Biochemist: The target is a DUF2564 family protein from Anaerobacillus: MGSIPVEQAMLAIQQAKVAIQQGLKRTDSEQFSAVEKQLQQALQIIDDAKQKSSANEGQLLEQANVAVLDTIEQLQQTKLPPNLQNG

The starting binder is a nanobody, numbered sequentially along its chain: QVQLQESGGGLVQPGGSLRLSCSASGSLFSSYRMGWYRQALGKQRELVANILPDGRTFYIDSVKGRFTISRDNAKNMVYLQMNSLKPEDTAVYFCNALLVLSSGDSLIELYWGQGTQVTVSS

Predicted complex (target, then binder):
Amino acid sequence: MGSIPVEQAMLAIQQAKVAIQQGLKRTDSEQFSAVEKQLQQALQIIDDAKQKSSANEGQLLEQANVAVLDTIEQLQQTKLPPNLQNG
Amino acid sequence: QVQLQESGGGLVQPGGSLRLSCSASGSLFSSYRMGWYRQALGKQRELVANILPDGRTFYIDSVKGRFTISRDNAKNMVYLQMNSLKPEDTAVYFCNALLVLSSGDSLIELYWGQGTQVTVSS
Repeated sequence: MGSIPVEQAMLAIQQAKVAIQQGLKRTDSEQFSAVEKQLQQALQIIDDAKQKSSANEGQLLEQANVAVLDTIEQLQQTKLPPNLQNG
Repeated sequence: QVQLQESGGGLVQPGGSLRLSCSASGSLFSSYRMGWYRQALGKQRELVANILPDGRTFYIDSVKGRFTISRDNAKNMVYLQMNSLKPEDTAVYFCNALLVLSSGDSLIELYWGQGTQVTVSS
């Protein structure tokens, strides 16, 4: 069983990846902002937990940090309108 | 708006060391999460390390204990000290800056530098 901060981050990552895979095709800024907010909250949870972590929990938090940042980068690639992304 | 400039890359033998530097423009540097990423030939770009505004750090497993990220908020600089370099560390290294906003159409701003080549070869 992982720590609660890691589990919360993994949930946010999974939800964001599903939205990206389903295309976030809408120019629906509400849905895009909701996904960004979940990822931003996951980062905050990881940051706060890092301050208090033991060595073992620290390794899991490092892995969660990498995964959240990877997901943020993927999300930012979808911000441009489809026509501009082909350029 | 942030502009990033990396320096310090080069050719080094296995076991050697390099220190990468990243200068950032802008008055909000102390608020940014700063990071180093790398991209090896034929691979996707990957995180190496990042450092929070308050100095806390995160590293990927493969560089932990060998690389040290640091920042100097007074000089708007971020550094990556790379020790015990291995051929697997060969890549273009990019500095980035991430700002989390509290409101607006987008809550996250992400800026990239142009990259600096690190080559570890005998």

Structural biologist: All structures and effects on binding here are computed predictions, not measurements.

Biochemist: The first trial is F58S. In the binder's CDR2, Phe58 rests against target Ile46, Lys50, Leu61, Glu62 and Asn65. Can I order it without worrying about losing binding?

Structural biologist: No, predicted binding drops sharply, and no reliable complex emerges. Serine probably leaves too little nonpolar surface to cover this helical patch.

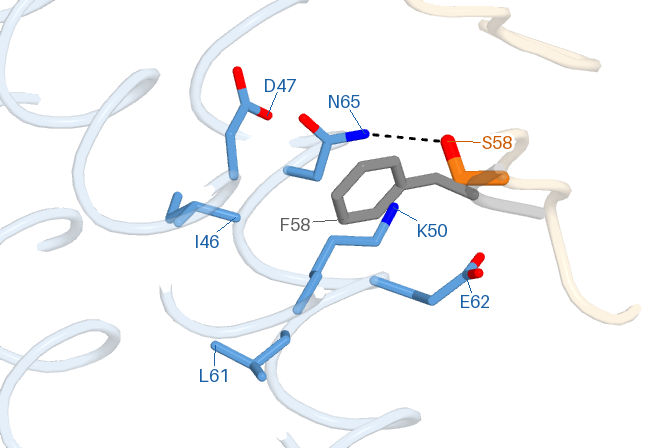
F58S, with the old side chain gray, the new one orange, and target residues including Ile46, Lys50 and Glu62 blue. Throughout, dashed lines are the polar contacts of just the one model drawn; the text counts only contacts that most of the models share.

Biochemist: Next come R33Y, L98F and I108H. Arg33 in CDR1 contacts target Leu43, forms a salt bridge with Asp47 and hydrogen-bonds to Asn65. Leu98 and Ile108 in CDR3 meet target Ile72. Will the target be bound less tightly?

Structural biologist: Yes, much less tightly in the prediction, with no dependable placement. Tyrosine cannot keep the salt bridge, and the new rings may crowd target Ile72, but these effects aren't separable.

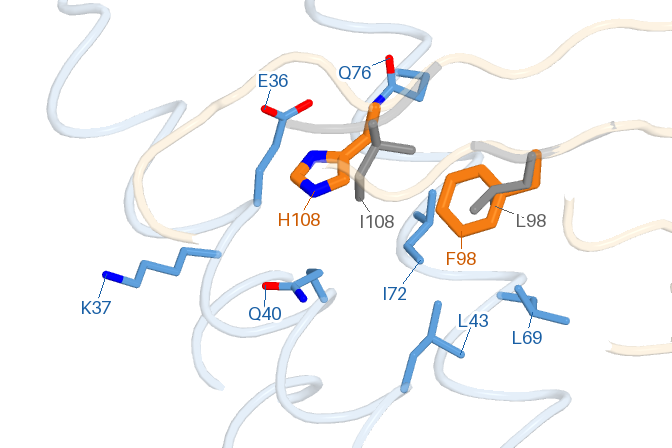
I108H and L98F overlaid on the parent's pose, near target Glu36, Leu69 and Ile72.

Biochemist: How would you characterise R33L, L107P and I108V? Besides Arg33 and Ile108, this changes CDR3's Leu107, which lies against target Glu36 and Lys37 and makes a backbone hydrogen bond to Glu36.

Structural biologist: Severely impaired binding is predicted, and the binder's position is uncertain. Leucine removes the charge facing target Asp47, proline constrains the backbone, and valine has less reach. Any could contribute.

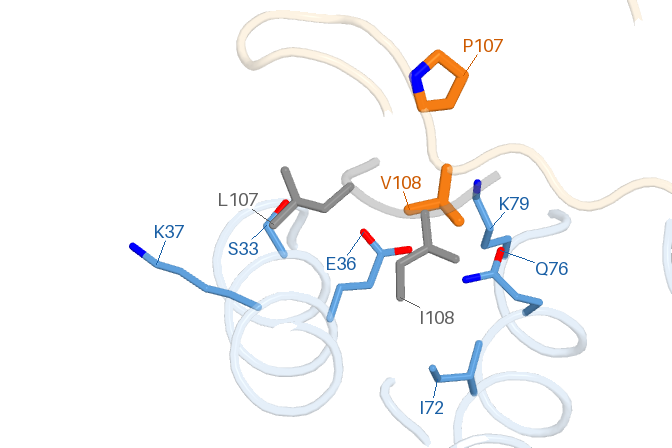
I108V and L107P on the parent's pose, near target Glu36, Lys37 and Ile72.

Biochemist: R33H, N50L and Y59R replace the salt-bridging arginine and two CDR2 residues. Asn50 grazes target Asn65 and Leu69, and Tyr59 grazes target Glu62. Keep the variant or drop it?

Structural biologist: Drop it; modelled binding suffers badly, leaving no trustworthy interface. Histidine is shorter than arginine and mostly neutral, so a lost salt bridge is one suspect.

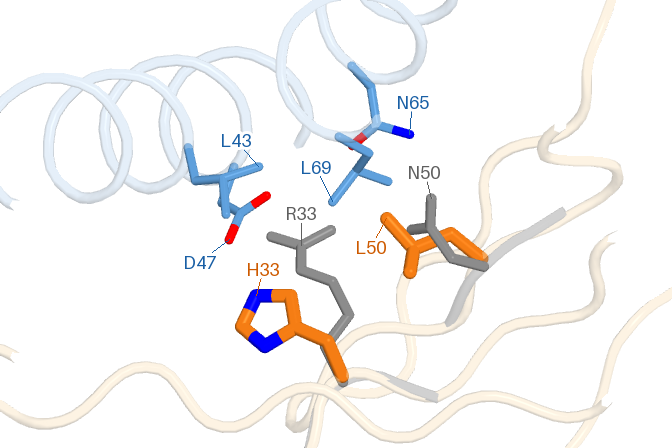
R33H and N50L on the parent's pose, near target Asp47, Asn65 and Leu69.

Biochemist: L98R alone changes the CDR3 leucine that meets target Ile72. Is it safe to order?

Structural biologist: No, binding is expected to fall steeply, and the docking becomes unreliable. A long, charged side chain probably fits poorly against this nonpolar spot.

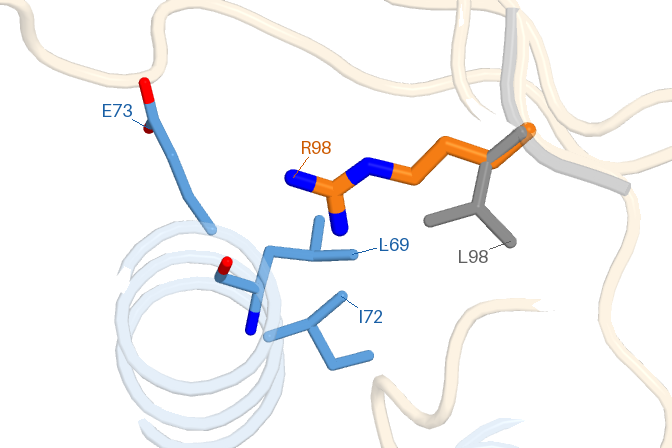
L98R on the parent's pose, beside target Leu69, Ile72 and Glu73.

Biochemist: Now N50T, T57Y and I108Y. Asn50 skims the target, the backbone of CDR2's Thr57 hydrogen-bonds to target Lys50, and Ile108 meets target Ile72. Does the grip loosen?

Structural biologist: Yes, the predicted grip is far weaker, without a convincing bound arrangement. Tyrosine may be too bulky at 108, although the CDR2 substitutions could also be responsible.

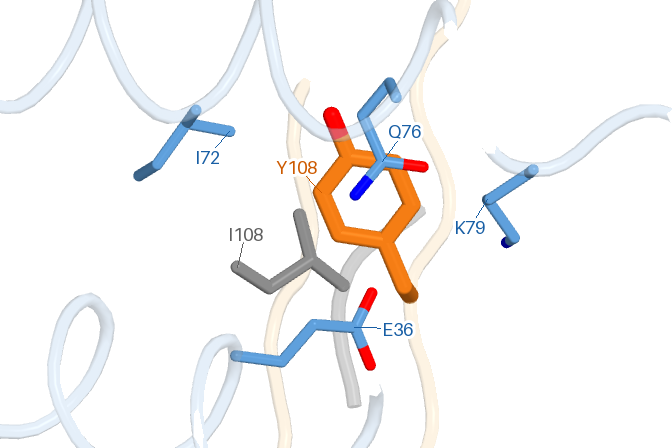
I108Y on the parent's pose, near target Glu36, Ile72 and Gln76.

Biochemist: What is the outcome of F58Y, L101R and E109P? Phe58 covers the patch around target Lys50, while Leu101 and Glu109 in CDR3 make no lasting contact.

Structural biologist: Greatly impaired binding, computationally, with no clear pose. Burying tyrosine's hydroxyl could be costly, or proline could distort CDR3.

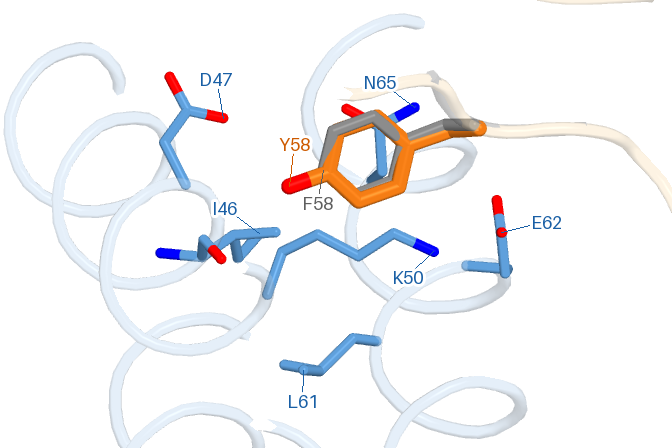
F58Y on the parent's pose, among target Ile46, Lys50, Glu62 and Asn65.

Biochemist: F58N, L107W and L110N change that same phenylalanine, the leucine against target Glu36 and Lys37, and a CDR3 leucine brushing target Gln76. Would you keep them?

Structural biologist: Drop them; predicted binding suffers heavily, and the binder cannot be placed reliably. Two nonpolar side chains turn polar and another grows much larger, so packing may fail in several places.

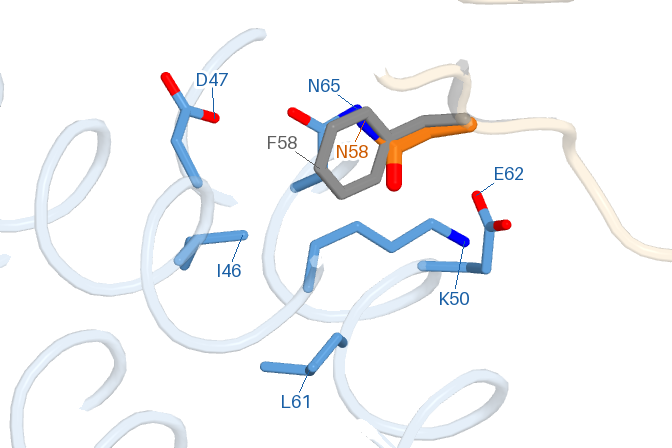
F58N on the parent's pose, among target Ile46, Lys50, Leu61 and Glu62.

Biochemist: T57G, F58S and L98I alter the two CDR2 residues touching target Lys50 and the leucine against target Ile72. Can I order this without losing binding?

Structural biologist: No, binding is predicted to drop. Gly57 loses steady contact, and Ser58 only brushes target Lys50. Ile98 meets target Leu43 and Leu69, while binder Leu110 gains contact with target Glu73 and a backbone hydrogen bond to Gln76. Those CDR3 contacts may explain why the loss is milder than with F58S alone.

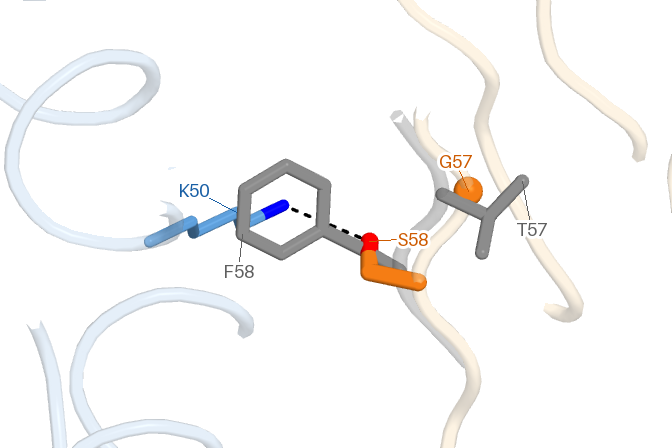
F58S and T57G near target Lys50, with the parent overlaid on the variant's pose.

Biochemist: L28D in CDR1, with S102G and S103G in CDR3, replaces residues with no stable target contact. Will the target be held less tightly?

Structural biologist: Yes, far less tightly by prediction, with no credible complex. Direct contacts don't explain it; adjacent glycines might make CDR3 too flexible.

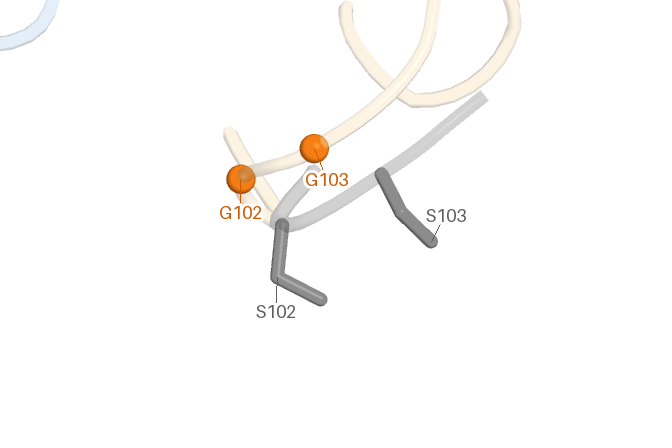
S102G and S103G on the parent's pose, with no target residue close enough to draw.

Biochemist: Characterise D105A for me. Asp105 in CDR3 hydrogen-bonds to target Ser33 through its backbone.

Structural biologist: Improved binding is predicted, so this becomes the parent. Ala105 loses that bond and only skims target Phe32 and Ser33, so its contacts don't explain the gain. Removing a negative charge from a loop near target Glu36 might help.

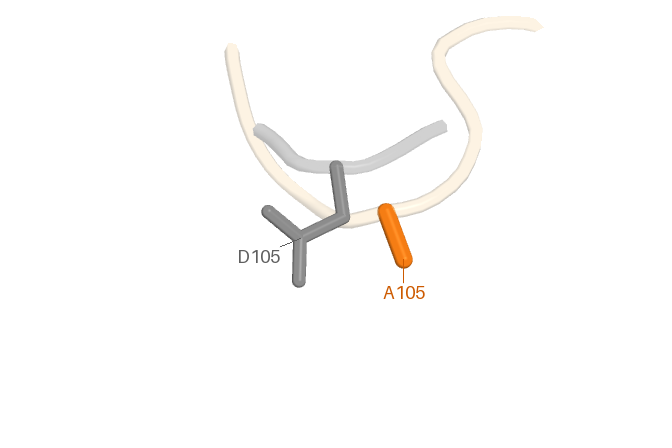
D105A, with no target residue within drawing distance.

Biochemist: On that parent come L101R, A105P and I108L. Leu101 has no steady contact, and Ala105 only light ones. Ile108 now lies against target Glu36, Gln40 and Ile72, with a backbone hydrogen bond to Glu36. Keep or drop?

Structural biologist: Keep it; computed binding improves, and all three carry forward. Leu108 preserves those contacts, Arg101 stays unengaged, and Pro105 grazes target Arg26, Phe32 and Glu36. Target Glu62 gains a backbone hydrogen bond with binder Leu47, though the like-charged binder Glu46 also comes close. Proline may steady the loop, or leucine may fit better, but neither is isolated.

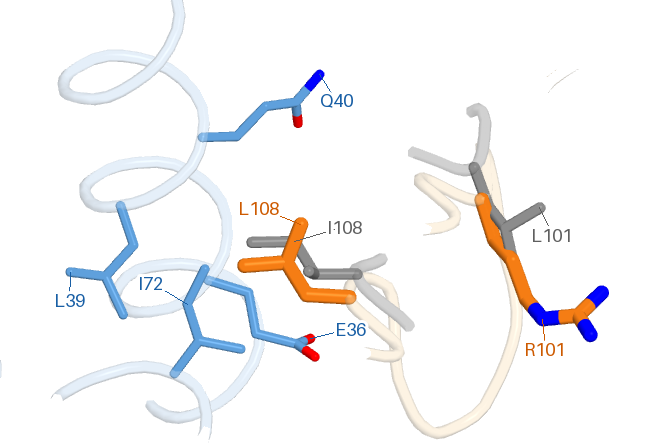
I108L and L101R, with target Glu36, Leu39, Gln40 and Ile72.

Biochemist: Next are R33I, F58W and N96D. Arg33 retains its partners but sits near the positive target Lys50, which binder Phe58 leans on. Asn96 in CDR3 brushes target Leu69. Can I safely order it?

Structural biologist: No, expect a large loss of binding, with no settled pose. Isoleucine cannot form the salt bridge to target Asp47, tryptophan may be oversized, and aspartate puts charge beside a nonpolar residue.

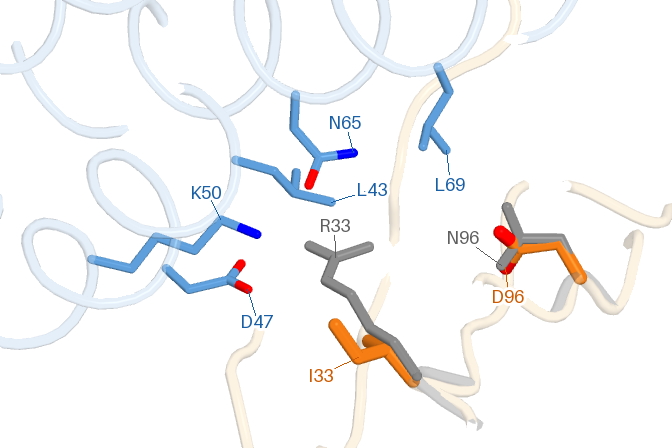
R33I and N96D on the parent's pose, near target Leu43, Asp47 and Leu69.

Biochemist: With T57I, F58L and S103T, only Phe58 has a steady contact beforehand, against target Lys50. Is binding weaker?

Structural biologist: No, it is predicted to be about equally tight, so the parent stays. Leu58 meets target Asp47, Lys50 and Gln51, while Ile57 and Thr103 remain unengaged. Target Asn65 trades its hydrogen bond from binder Arg33 to Asn50. Binder Arg101 gains a backbone bond to target Gln40 and binder Leu108 reaches target Leu39, but binder Leu47 loses its backbone bond. Position 58 apparently needn't be aromatic.

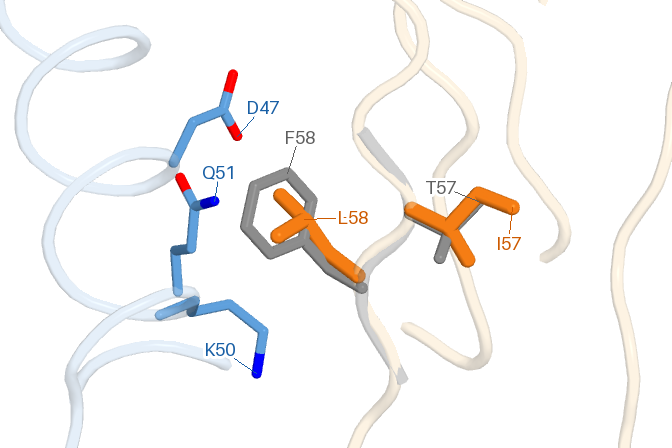
F58L and T57I, with target Asp47, Lys50 and Gln51.

Biochemist: R33H, N96M and L98Y replace the arginine paired with target Asp47, the asparagine grazing Leu69 and the leucine against Ile72. How does binding fare?

Structural biologist: It is strongly impaired in the prediction, and new contacts can't be assigned. Losing the salt bridge and crowding position 98 are both plausible causes.

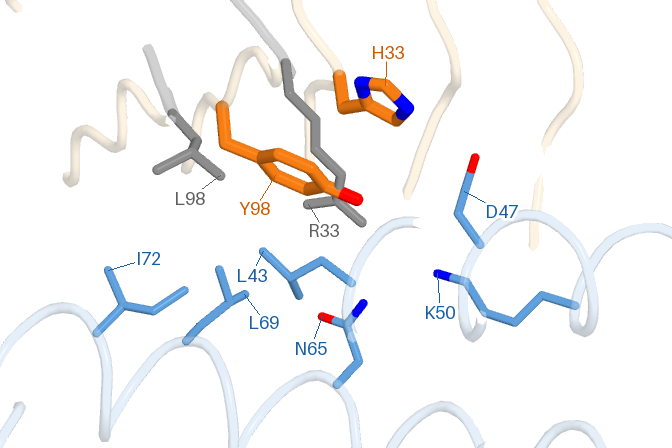
R33H and L98Y, with target Leu43, Asp47, Leu69 and Ile72.

Biochemist: L108N comes alone. Leu108 nestles against target Glu36, Gln40 and Ile72, with its backbone bonded to Glu36. Would you keep it?

Structural biologist: Drop it; modelled binding suffers greatly, and no reliable interface remains. Asparagine is similar in size and could offer the same backbone bond, which suggests that leucine's nonpolar character matters.

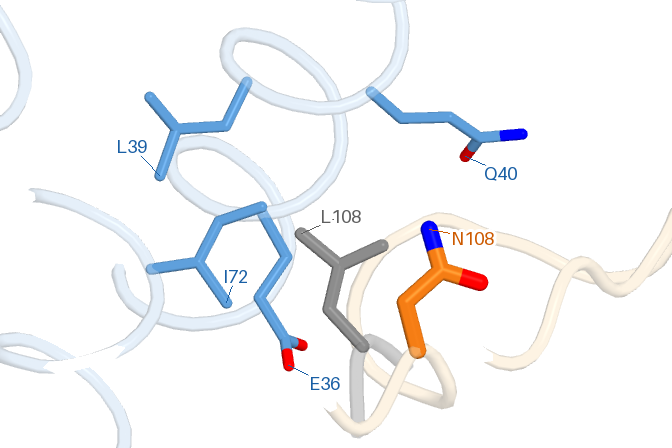
L108N on the parent's pose, among target Glu36, Leu39, Gln40 and Ile72.

Biochemist: Now S31D, D54N and F58L. Ser31 in CDR1 and Asp54 in CDR2 lack steady contacts, and Phe58 rests on target Lys50. Can I order this without sacrificing binding?

Structural biologist: Yes, binding is predicted to improve, and this becomes the parent. Leu58 lies against target Asp47, while Asp31 and Asn54 make no lasting contact. Binder Asn50, Arg56 and the Asp61 backbone gain hydrogen bonds to target Asn65, Gln51 and Glu62, respectively. Binder Arg33 loses its bond to target Asn65, but the like-charge encounters of binder Arg33 and Glu46 disappear. Removing the charge at 54 might ease the approach to target Asp47, though no single substitution can be credited.

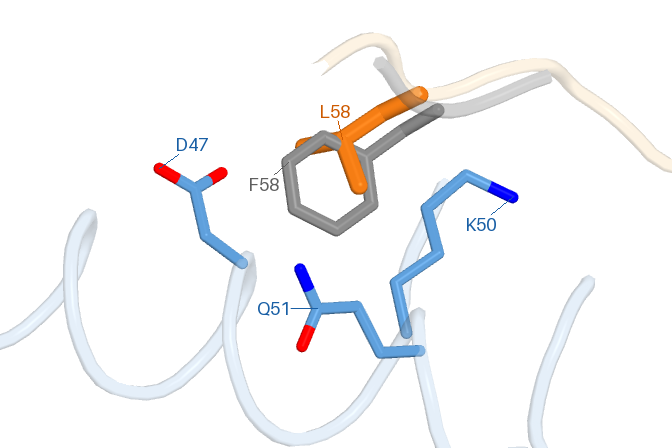
F58L beside target Asp47, Lys50 and Gln51.

Biochemist: P105G replaces the CDR3 proline, which now just brushes target Glu36. Will the target be bound less tightly?

Structural biologist: Yes, less tightly according to the prediction. Gly105 gains a backbone hydrogen bond to target Lys79, but binder Leu107 loses its packing against target Ser33. Extra loop flexibility may cost more than the bond returns.

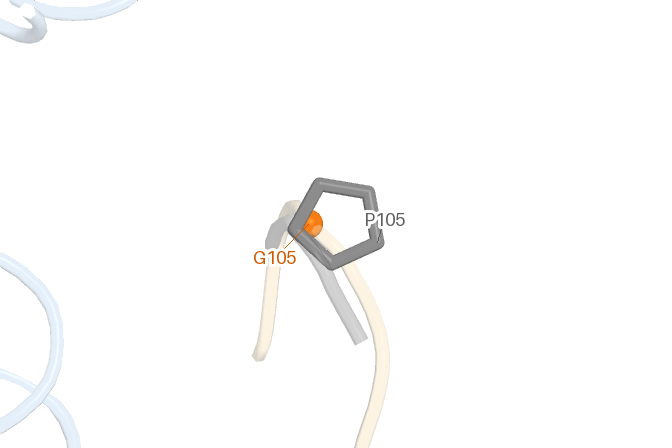
P105G, with no target residue near enough to show.

Biochemist: Characterise L52F, R56P and L108F. In CDR2, Leu52 grazes target Asp47, and Arg56 both touches and hydrogen-bonds to target Gln51. Leu108 meets target Glu36, Leu39, Gln40 and Ile72, with its backbone bonded to Glu36.

Structural biologist: Predicted binding is badly impaired. Phe52 presses against target Asp47 and binder Leu58 reaches target Lys50, but Pro56 only skims target Gln51, and Phe108 keeps its neighbours without the backbone bond. Binder Leu107 loses its contact with target Ser33 and its backbone bond to Gln40, and binder Tyr37 leaves target Val66. The larger ring may displace CDR3 while proline weakens CDR2's hold.

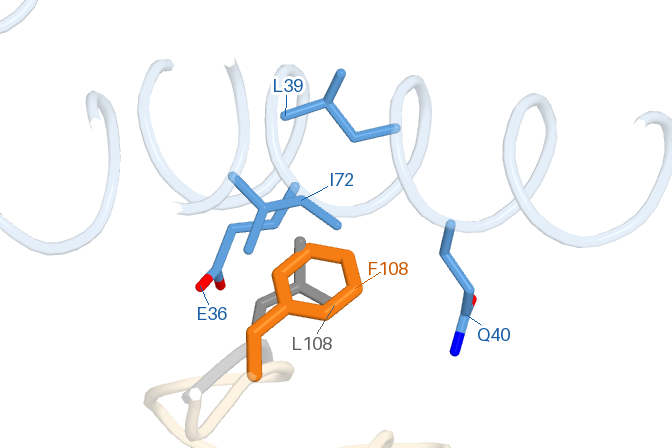
L108F among target Glu36, Leu39, Gln40 and Ile72.

Biochemist: Which design comes out best overall?

Structural biologist: The one carrying S31D, D54N, F58L, L101R, D105P and I108L. It has a confidently modelled interface and is predicted to bind far better than the start: QVQLQESGGGLVQPGGSLRLSCSASGSLFSDYRMGWYRQALGKQRELVANILPNGRTLYIDSVKGRFTISRDNAKNMVYLQMNSLKPEDTAVYFCNALLVRSSGPSLLELYWGQGTQVTVSS

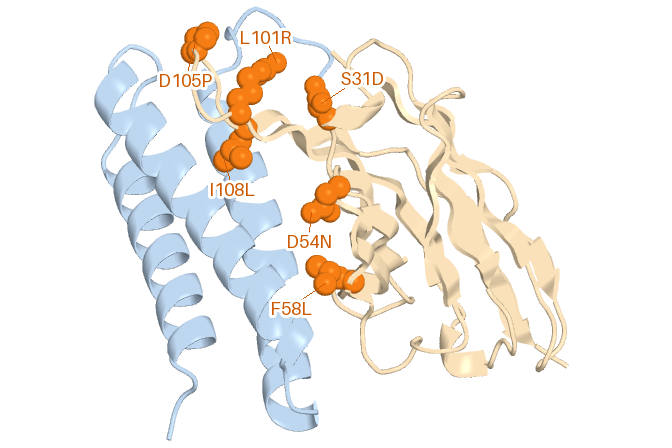
The final complex, with the target pale blue, the binder pale orange and side chains that differ from the start as orange spheres.

Biochemist: So what does this target want from a binder?

Structural biologist: The predictions favor medium-sized nonpolar side chains against its helices: binder Leu98 and Leu108 at target Ile72, binder Leu107 along target Ser33, Glu36 and Lys37, and leucine or phenylalanine at 58. Binder Tyr37, Leu110 and Trp112 cover target Leu69.

Around that packing, binder Arg33 and Arg45 pair with target Asp47 and Glu73, and binder Asn50 and Arg56 hydrogen-bond to target Asn65 and Gln51. Every variant lacking Arg33 fares much worse, though it never changes alone, and Arg45 is untested. The CDR3 backbone bonds to target Glu36, Gln40 and Gln76, so loop shape probably matters too. At 105, alanine is favored over aspartate, and proline over glycine.

The predictions argue against serine at 58, arginine at 98 and asparagine at 108. Less certainly, because those substitutions come in combinations, they also disfavor aromatic rings at 98 or 108 and paired glycines in CDR3.